Target, the Pseudomonas quorum-sensing transcription factor LasR (possibly one domain of it): MHAPLHNHPGMQESASSHLSATSTHPVTLTPKEKQVSHWGNKGKSSWEIAQILACTEATVNFHFANIRRKFNVGSRWLALRKAAEMGLIDE

Starting minibinder, 92 residues: SESEEEEEEREFQRREQELTAKATRAFIKEDEEEAIRTLREFRELLPEGPDETLRHQFESAKERLREAGQPGYEKIAKRMDRVLDQVLAESQ

Co-folded model of the target and the binder:
Amino acid sequence: MHAPLHNHPGMQESASSHLSATSTHPVTLTPKEKQVSHWGNKGKSSWEIAQILACTEATVNFHFANIRRKFNVGSRWLALRKAAEMGLIDE
Amino acid sequence: SESEEEEEEREFQRREQELTAKATRAFIKEDEEEAIRTLREFRELLPEGPDETLRHQFESAKERLREAGQPGYEKIAKRMDRVLDQVLAESQ
């Protein structure tokens, strides 16, 4: 039986700098975040993704900002790499 | 029923649409001061790549005005380009 969350050490930085190396919570992506991540991994720009998903580029960038925040990184590319490595992007 | 994330997305989209419409109305009314103020506010809303995003979104706004047959379209579109360039240059 594998159970409840373990107690984790305190975070080493301010709230804006959680990193996966010290992270204690699983990251989850919303369906919209999975969609933008899928196309981002295929090399599409935010503008191209907006056309594909029939939304605005600003909305696409809103989702990428949320993804970066969830992984506590400043780079979209690093966030996408982490999401792919963790199996969070359906293919 | 809806997640907080979906509510955040809808609020973001509402603010985005409101600012786009407000800026477009200001350009049509030739209220350049209000257009500049609105574009600055819009830029602050945008989380990543605000310069590129604003250019693309206002290219789409120009296209919609052209397709709608907006009287004075050419003057409006030139002013939109000039004012957008000014607002984005302030951030560099």

The site centred on a target helix bearing Ala58, Thr59, Asn61, Phe62 and His63, with charged residues such as Lys32, Arg68 and Lys70 around them. The binder met it with its first and third helices and an intervening loop. All structures and binding outcomes here were computed, not measured. Each mutant was built on the baseline, the best design up to that point.

The first mutant combined two loop swaps, Leu46Arg and Glu48Trp. Leu46 had rested against target Ala58, while Glu48 had formed a backbone hydrogen bond with target Asn61 and salt bridges with target Arg68 and Arg76. Against the baseline, predicted binding was far weaker. No reliable placement emerged, perhaps because a negative charge was removed and a positive one added near those arginines.

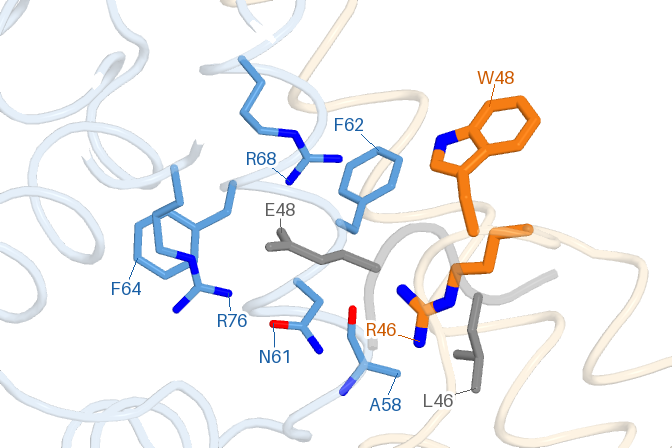
Glu48Trp and Leu46Arg overlaid on the baseline pose, with old side chains gray, new ones orange and target residues, including Ala58, Arg68 and Arg76, blue. Here and below, any dashes link polar atoms that lie close in one sampled model; some don't hold up in repeat predictions, and the text doesn't count them.

Glu8Met, Glu9Val and Phe12Tyr altered the first helix. Glu8 had grazed target Phe62, Glu9 had paired with target Lys32 and hydrogen-bonded to target His63, and Phe12 had lain against target Ala58 and Phe62. With these swaps, the binder was predicted to grip much worse. Its position became uncertain. Valine cannot replace glutamate's polar bonds, and tyrosine's hydroxyl may have suited the nonpolar patch poorly.

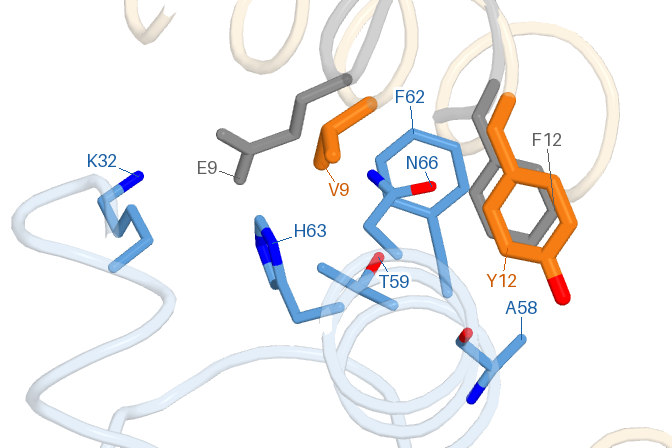
Glu9Val and Phe12Tyr overlaid near target Lys32, Phe62 and His63.

Next came Glu16Gln and Pro47Met. Glu16, in the first helix, had hydrogen-bonded to target Thr56 and Thr59, and the loop's Pro47 had touched target Ala65. Modelled binding was far worse than the baseline's, with no dependable pose. A neutral amide may have accepted those bonds less well, and methionine may have loosened the loop.

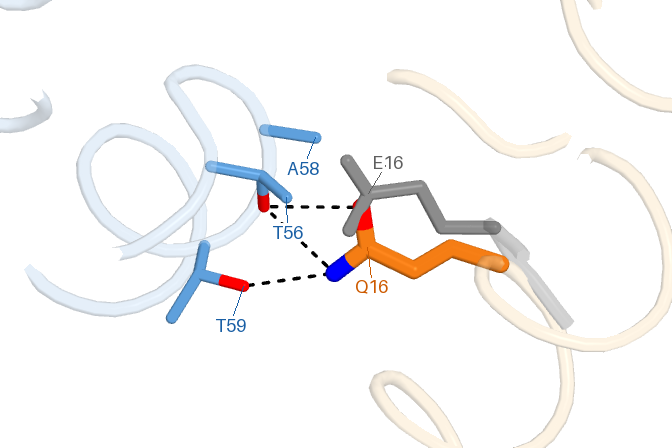
Glu16Gln beside target Thr56, Ala58 and Thr59.

Phe12Tyr, Glu48Asn and Gln57Ser changed the aromatic contact, the arginines' partner and a third-helix glutamine that had hydrogen-bonded to the backbone of target Ala58. In the prediction, this mutant was severely impaired. It found no clear position; the missing charge at 48 was one possible cause.

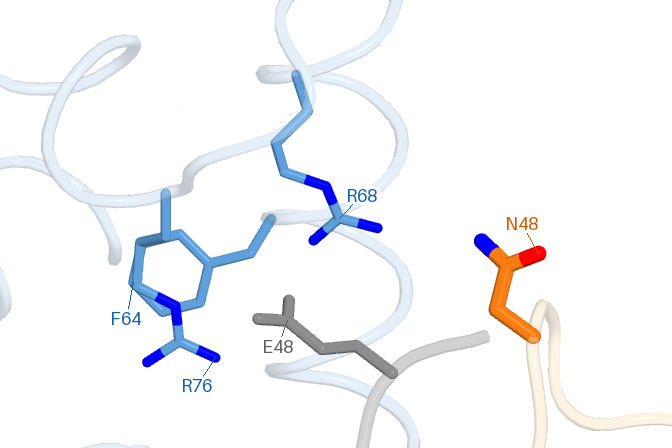
Glu48Asn overlaid near target Phe64, Arg68 and Arg76.

Glu8Tyr and Gln13Asn replaced first-helix residues that had, respectively, skimmed target Phe62, Asn66 and Arg69 and leaned on target Thr59. Computed affinity moved sharply downward. No trustworthy contacts remained to explain why, though tyrosine added bulk and asparagine shortened the reach.

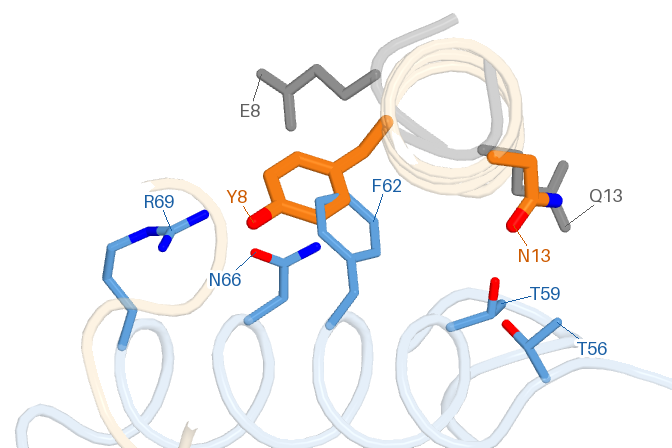
Glu8Tyr and Gln13Asn overlaid near target Thr59, Phe62 and Arg69.

Gln13Glu and Glu16Ser changed the residues facing target Thr59, while His56Arg replaced a third-helix histidine that had touched target Trp47 and hydrogen-bonded to target Glu57. Together they made the binder far inferior in expected binding. The pose was unresolved. Serine may have fallen short of the threonines, and arginine may have fitted poorly where a compact ring had been.

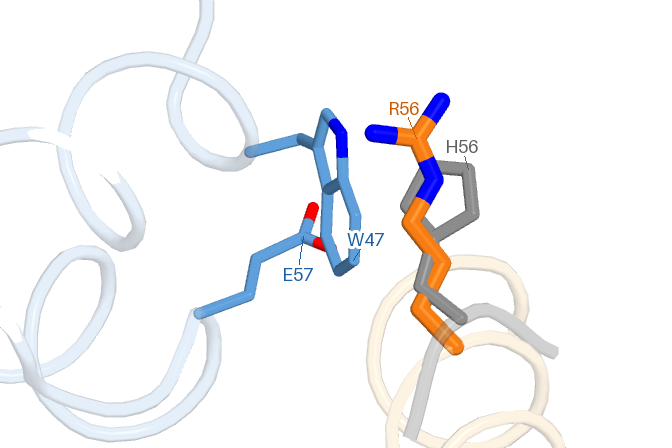
His56Arg beside target Trp47 and Glu57.

Ser3Glu, Leu45Phe and Gln57Glu lay in the first, second and third helices. Of the old residues, only Gln57 had held a steady contact, its bond to target Ala58. Compared with the baseline, predicted binding was far stronger. None of the new side chains touched the target consistently, but binder Pro47 shifted from target Ala65 to Phe62. The loop may have settled differently, although the contacts did not explain so large a gain or single out a swap. All three were carried forward as the new baseline.

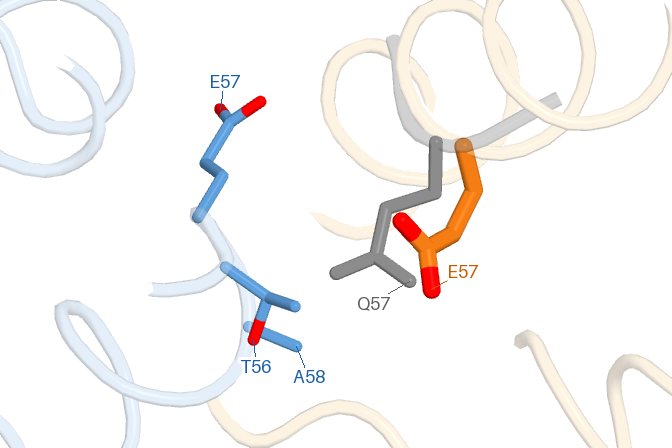
Binder Gln57Glu near target Thr56, Glu57 and Ala58.

Glu8Leu and Leu46Glu followed. Glu8 had only brushed target Phe62 and Arg69, as Leu46 had target Ala58. This mutant was modelled to hold the target much less well and could not be placed reliably. Even light contacts may have mattered, with an acid suiting the arginine's surroundings and a nonpolar group the alanine's.

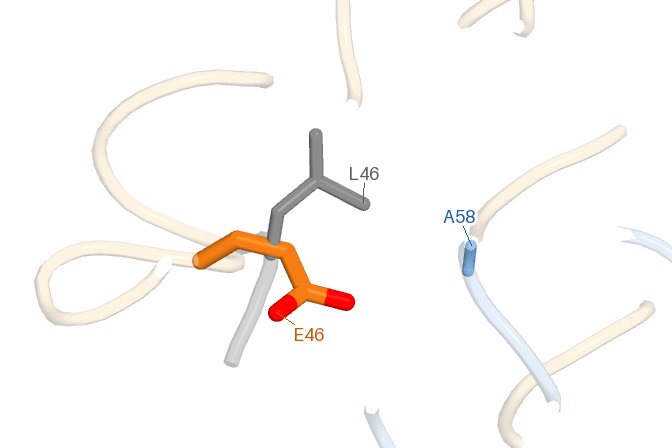
Leu46Glu overlaid near target Ala58.

Phe12Leu, Glu16Lys and Glu48Asp replaced the ring covering target Ala58, Thr59 and Phe62, the acid bonded to target Thr56, and the acid bridging target Arg68 and Arg76. Computed binding fell far below the baseline's, without a settled pose. Leucine offered less surface, lysine reversed a charge and aspartate had less reach; any could have contributed.

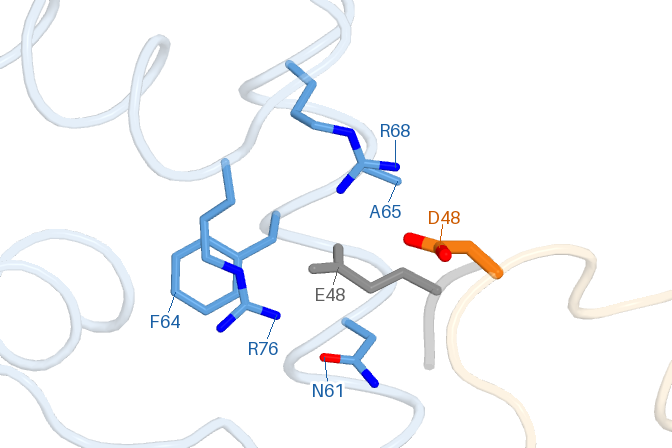
Glu48Asp overlaid near target Asn61, Arg68 and Arg76.

Glu5Asp came with Glu16Thr and Pro47Leu. Glu5, early in the first helix, had touched target Thr30 and paired with target Lys70; Glu16 had bonded to target Thr56; and Pro47 had nestled against target Asn61 and Phe62. Predicted binding was heavily impaired and the arrangement doubtful. The shorter side chains may have missed their partners, while the loop lost proline's stiffness.

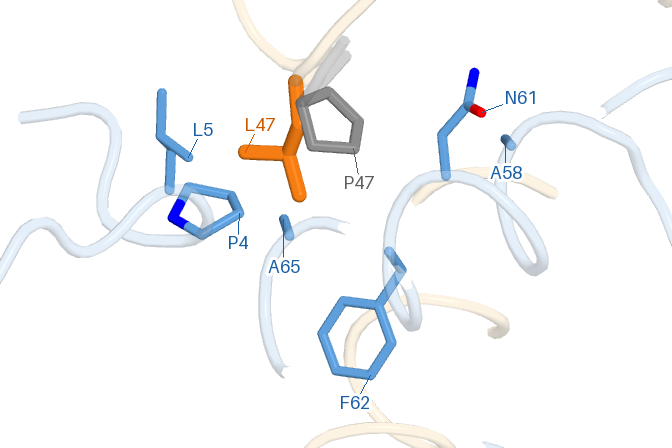
Pro47Leu beside target Asn61, Phe62 and Ala65.

Glu16Asp shortened the acid lying against target Thr56 and Ala58, and Lys78Glu reversed a fourth-helix charge with no lasting target contact. Modelled affinity moved downward. Asp16 kept the hydrogen bond to target Thr56 but lost the packing, suggesting that glutamate's length mattered, though Glu78, still out of contact, could have contributed. Elsewhere, binder His56 gained packing against target Glu57, and binder Glu9 lost its packing against target Lys32.

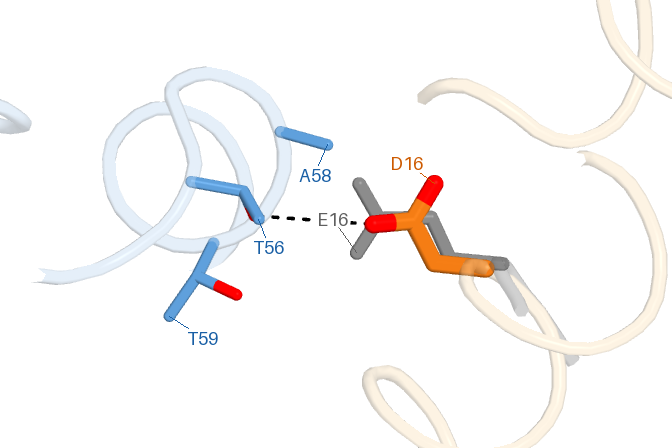
Glu16Asp beside target Thr56, Ala58 and Thr59.

Glu5Asp returned alongside Leu46Arg, changing the partner of target Lys70 and the leucine at the edge of target Ala58. The pair was predicted to make a far inferior binder. No convincing complex formed in the model, possibly because aspartate strained the salt bridge or because position 46 tolerated charge of either sign poorly.

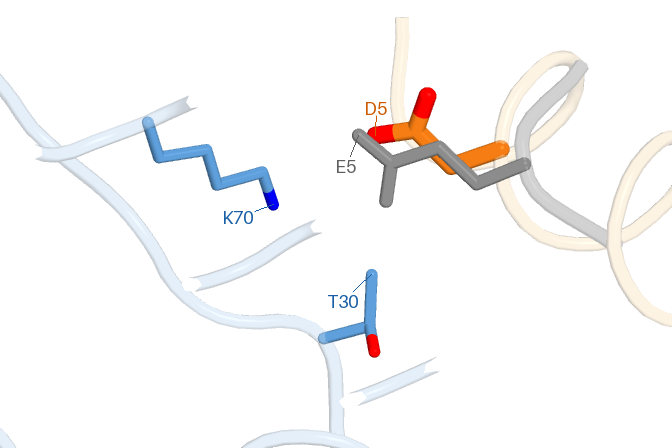
Glu5Asp beside target Thr30 and Lys70.

Glu5Trp, Glu8Leu and His56Ala removed the acids near target Lys70 and Arg69 and the ring contacting target Trp47 and Glu57. Relative to the baseline, computed binding was much weaker. The binder's location was unclear, plausibly because these hydrophobic replacements could preserve neither Glu5's salt bridge nor His56's hydrogen bond.

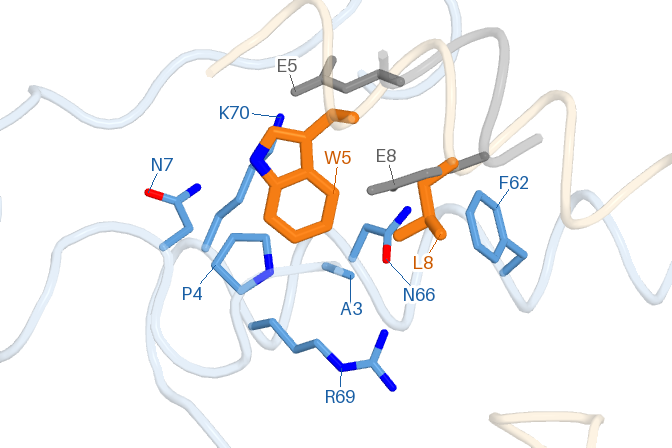
Glu5Trp and Glu8Leu near target Phe62, Arg69 and Lys70.

Glu9Gln neutralized the partner of target Lys32 and His63, while Pro47Tyr enlarged the residue against target Asn61 and Phe62. With both, the expected grip was far worse, and no pose was well supported. Glutamine kept the length but could not form a salt bridge, and tyrosine may have reshaped the loop.

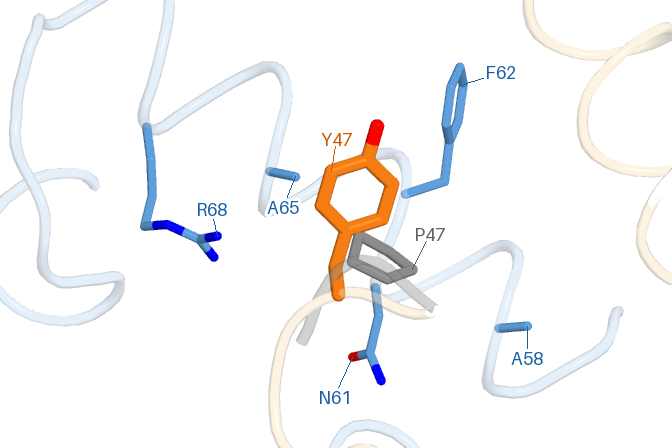
Pro47Tyr overlaid near target Asn61, Phe62 and Ala65.

Gln13Tyr, Glu48Gln and His56Gly altered a glancing contact with target Thr59, the bridges to the target arginines and the bond to target Glu57. Modelled binding was much poorer than the baseline's. The geometry was indeterminate, but glutamine lacked the charge, and glycine both removed a side chain and probably destabilized its helix.

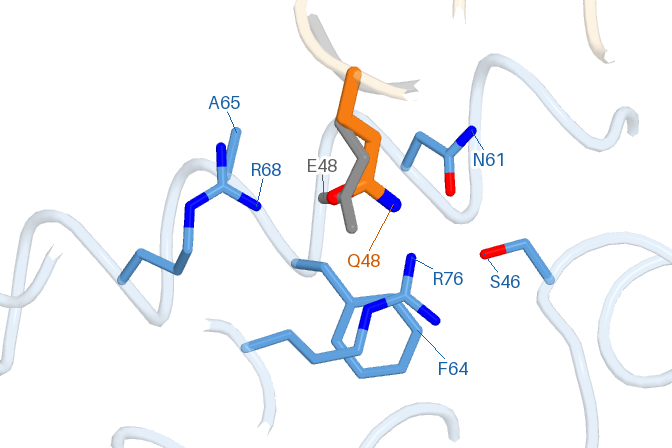
Glu48Gln overlaid near target Asn61, Arg68 and Arg76.

Pro47Asn replaced the proline against target Asn61 and Phe62, and Glu52Lys reversed a third-helix charge close to the likewise negative target Glu57. Binding, as predicted by the model, was greatly impaired. Asn47 lay against target Ala65 instead, Lys52 scarcely reached target Glu57, and binder Glu16 lost its packing against target Ala58. Any relief of repulsion was apparently outweighed, perhaps by the altered loop packing.

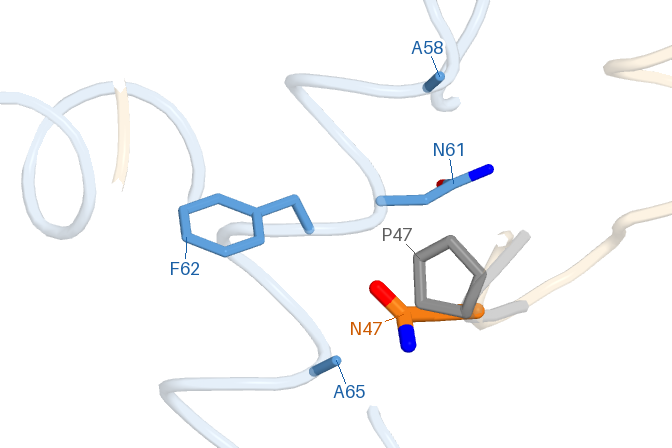
Pro47Asn beside target Asn61, Phe62 and Ala65.

Gly49Pro in the loop and Phe58Met in the third helix changed residues with no persistent target contact. They made the binder superior to the baseline in predicted binding. Pro49 lightly touched target Asn61, and Met58 stayed out of steady contact. Binder Glu48 lost its backbone bond and packing with target Asn61, and binder Glu9 its packing with target Lys32. The contacts therefore did not explain the gain; proline may have stiffened the loop, or methionine adjusted the fold. Both swaps were kept.

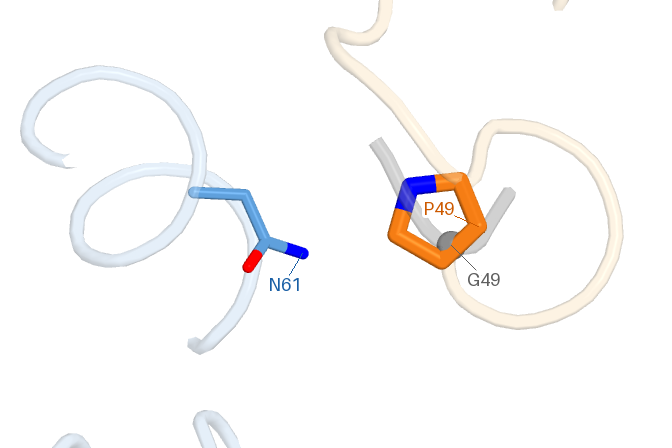
Gly49Pro beside target Asn61.

The best design carried Ser3Glu, Leu45Phe, Gly49Pro, Gln57Glu and Phe58Met, and was predicted to bind far better than the start, with a confidently modelled interface: SEEEEEEEEREFQRREQELTAKATRAFIKEDEEEAIRTLREFREFLPEPPDETLRHEMESAKERLREAGQPGYEKIAKRMDRVLDQVLAESQ

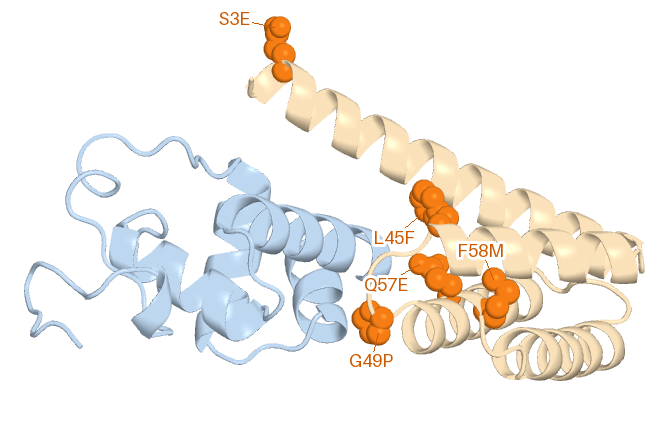
The final complex, with the target pale blue, the binder pale orange and side chains that differ from the start as orange spheres.

The predictions favored a first helix with full-length glutamates at 5, 9 and 16, facing target Lys70, Lys32 with His63, and Thr56, respectively. Between them, Phe12 covered target Ala58, Thr59 and Phe62, and Glu8 also met that target phenylalanine. They favored a rigid Pro47 against target Asn61 and Phe62, with Thr53 and His56 hydrogen-bonding to target Asn61 and Glu57. Keeping Glu48 also looked prudent, although its salt bridges were not among the final design's main contacts.

The predictions disfavored mutants that shortened or neutralized those acids, charged position 46, or replaced Phe12, Pro47 or His56, though no swap was tested alone. The modelled gains came from preserving that contact surface while changing residues mostly outside it.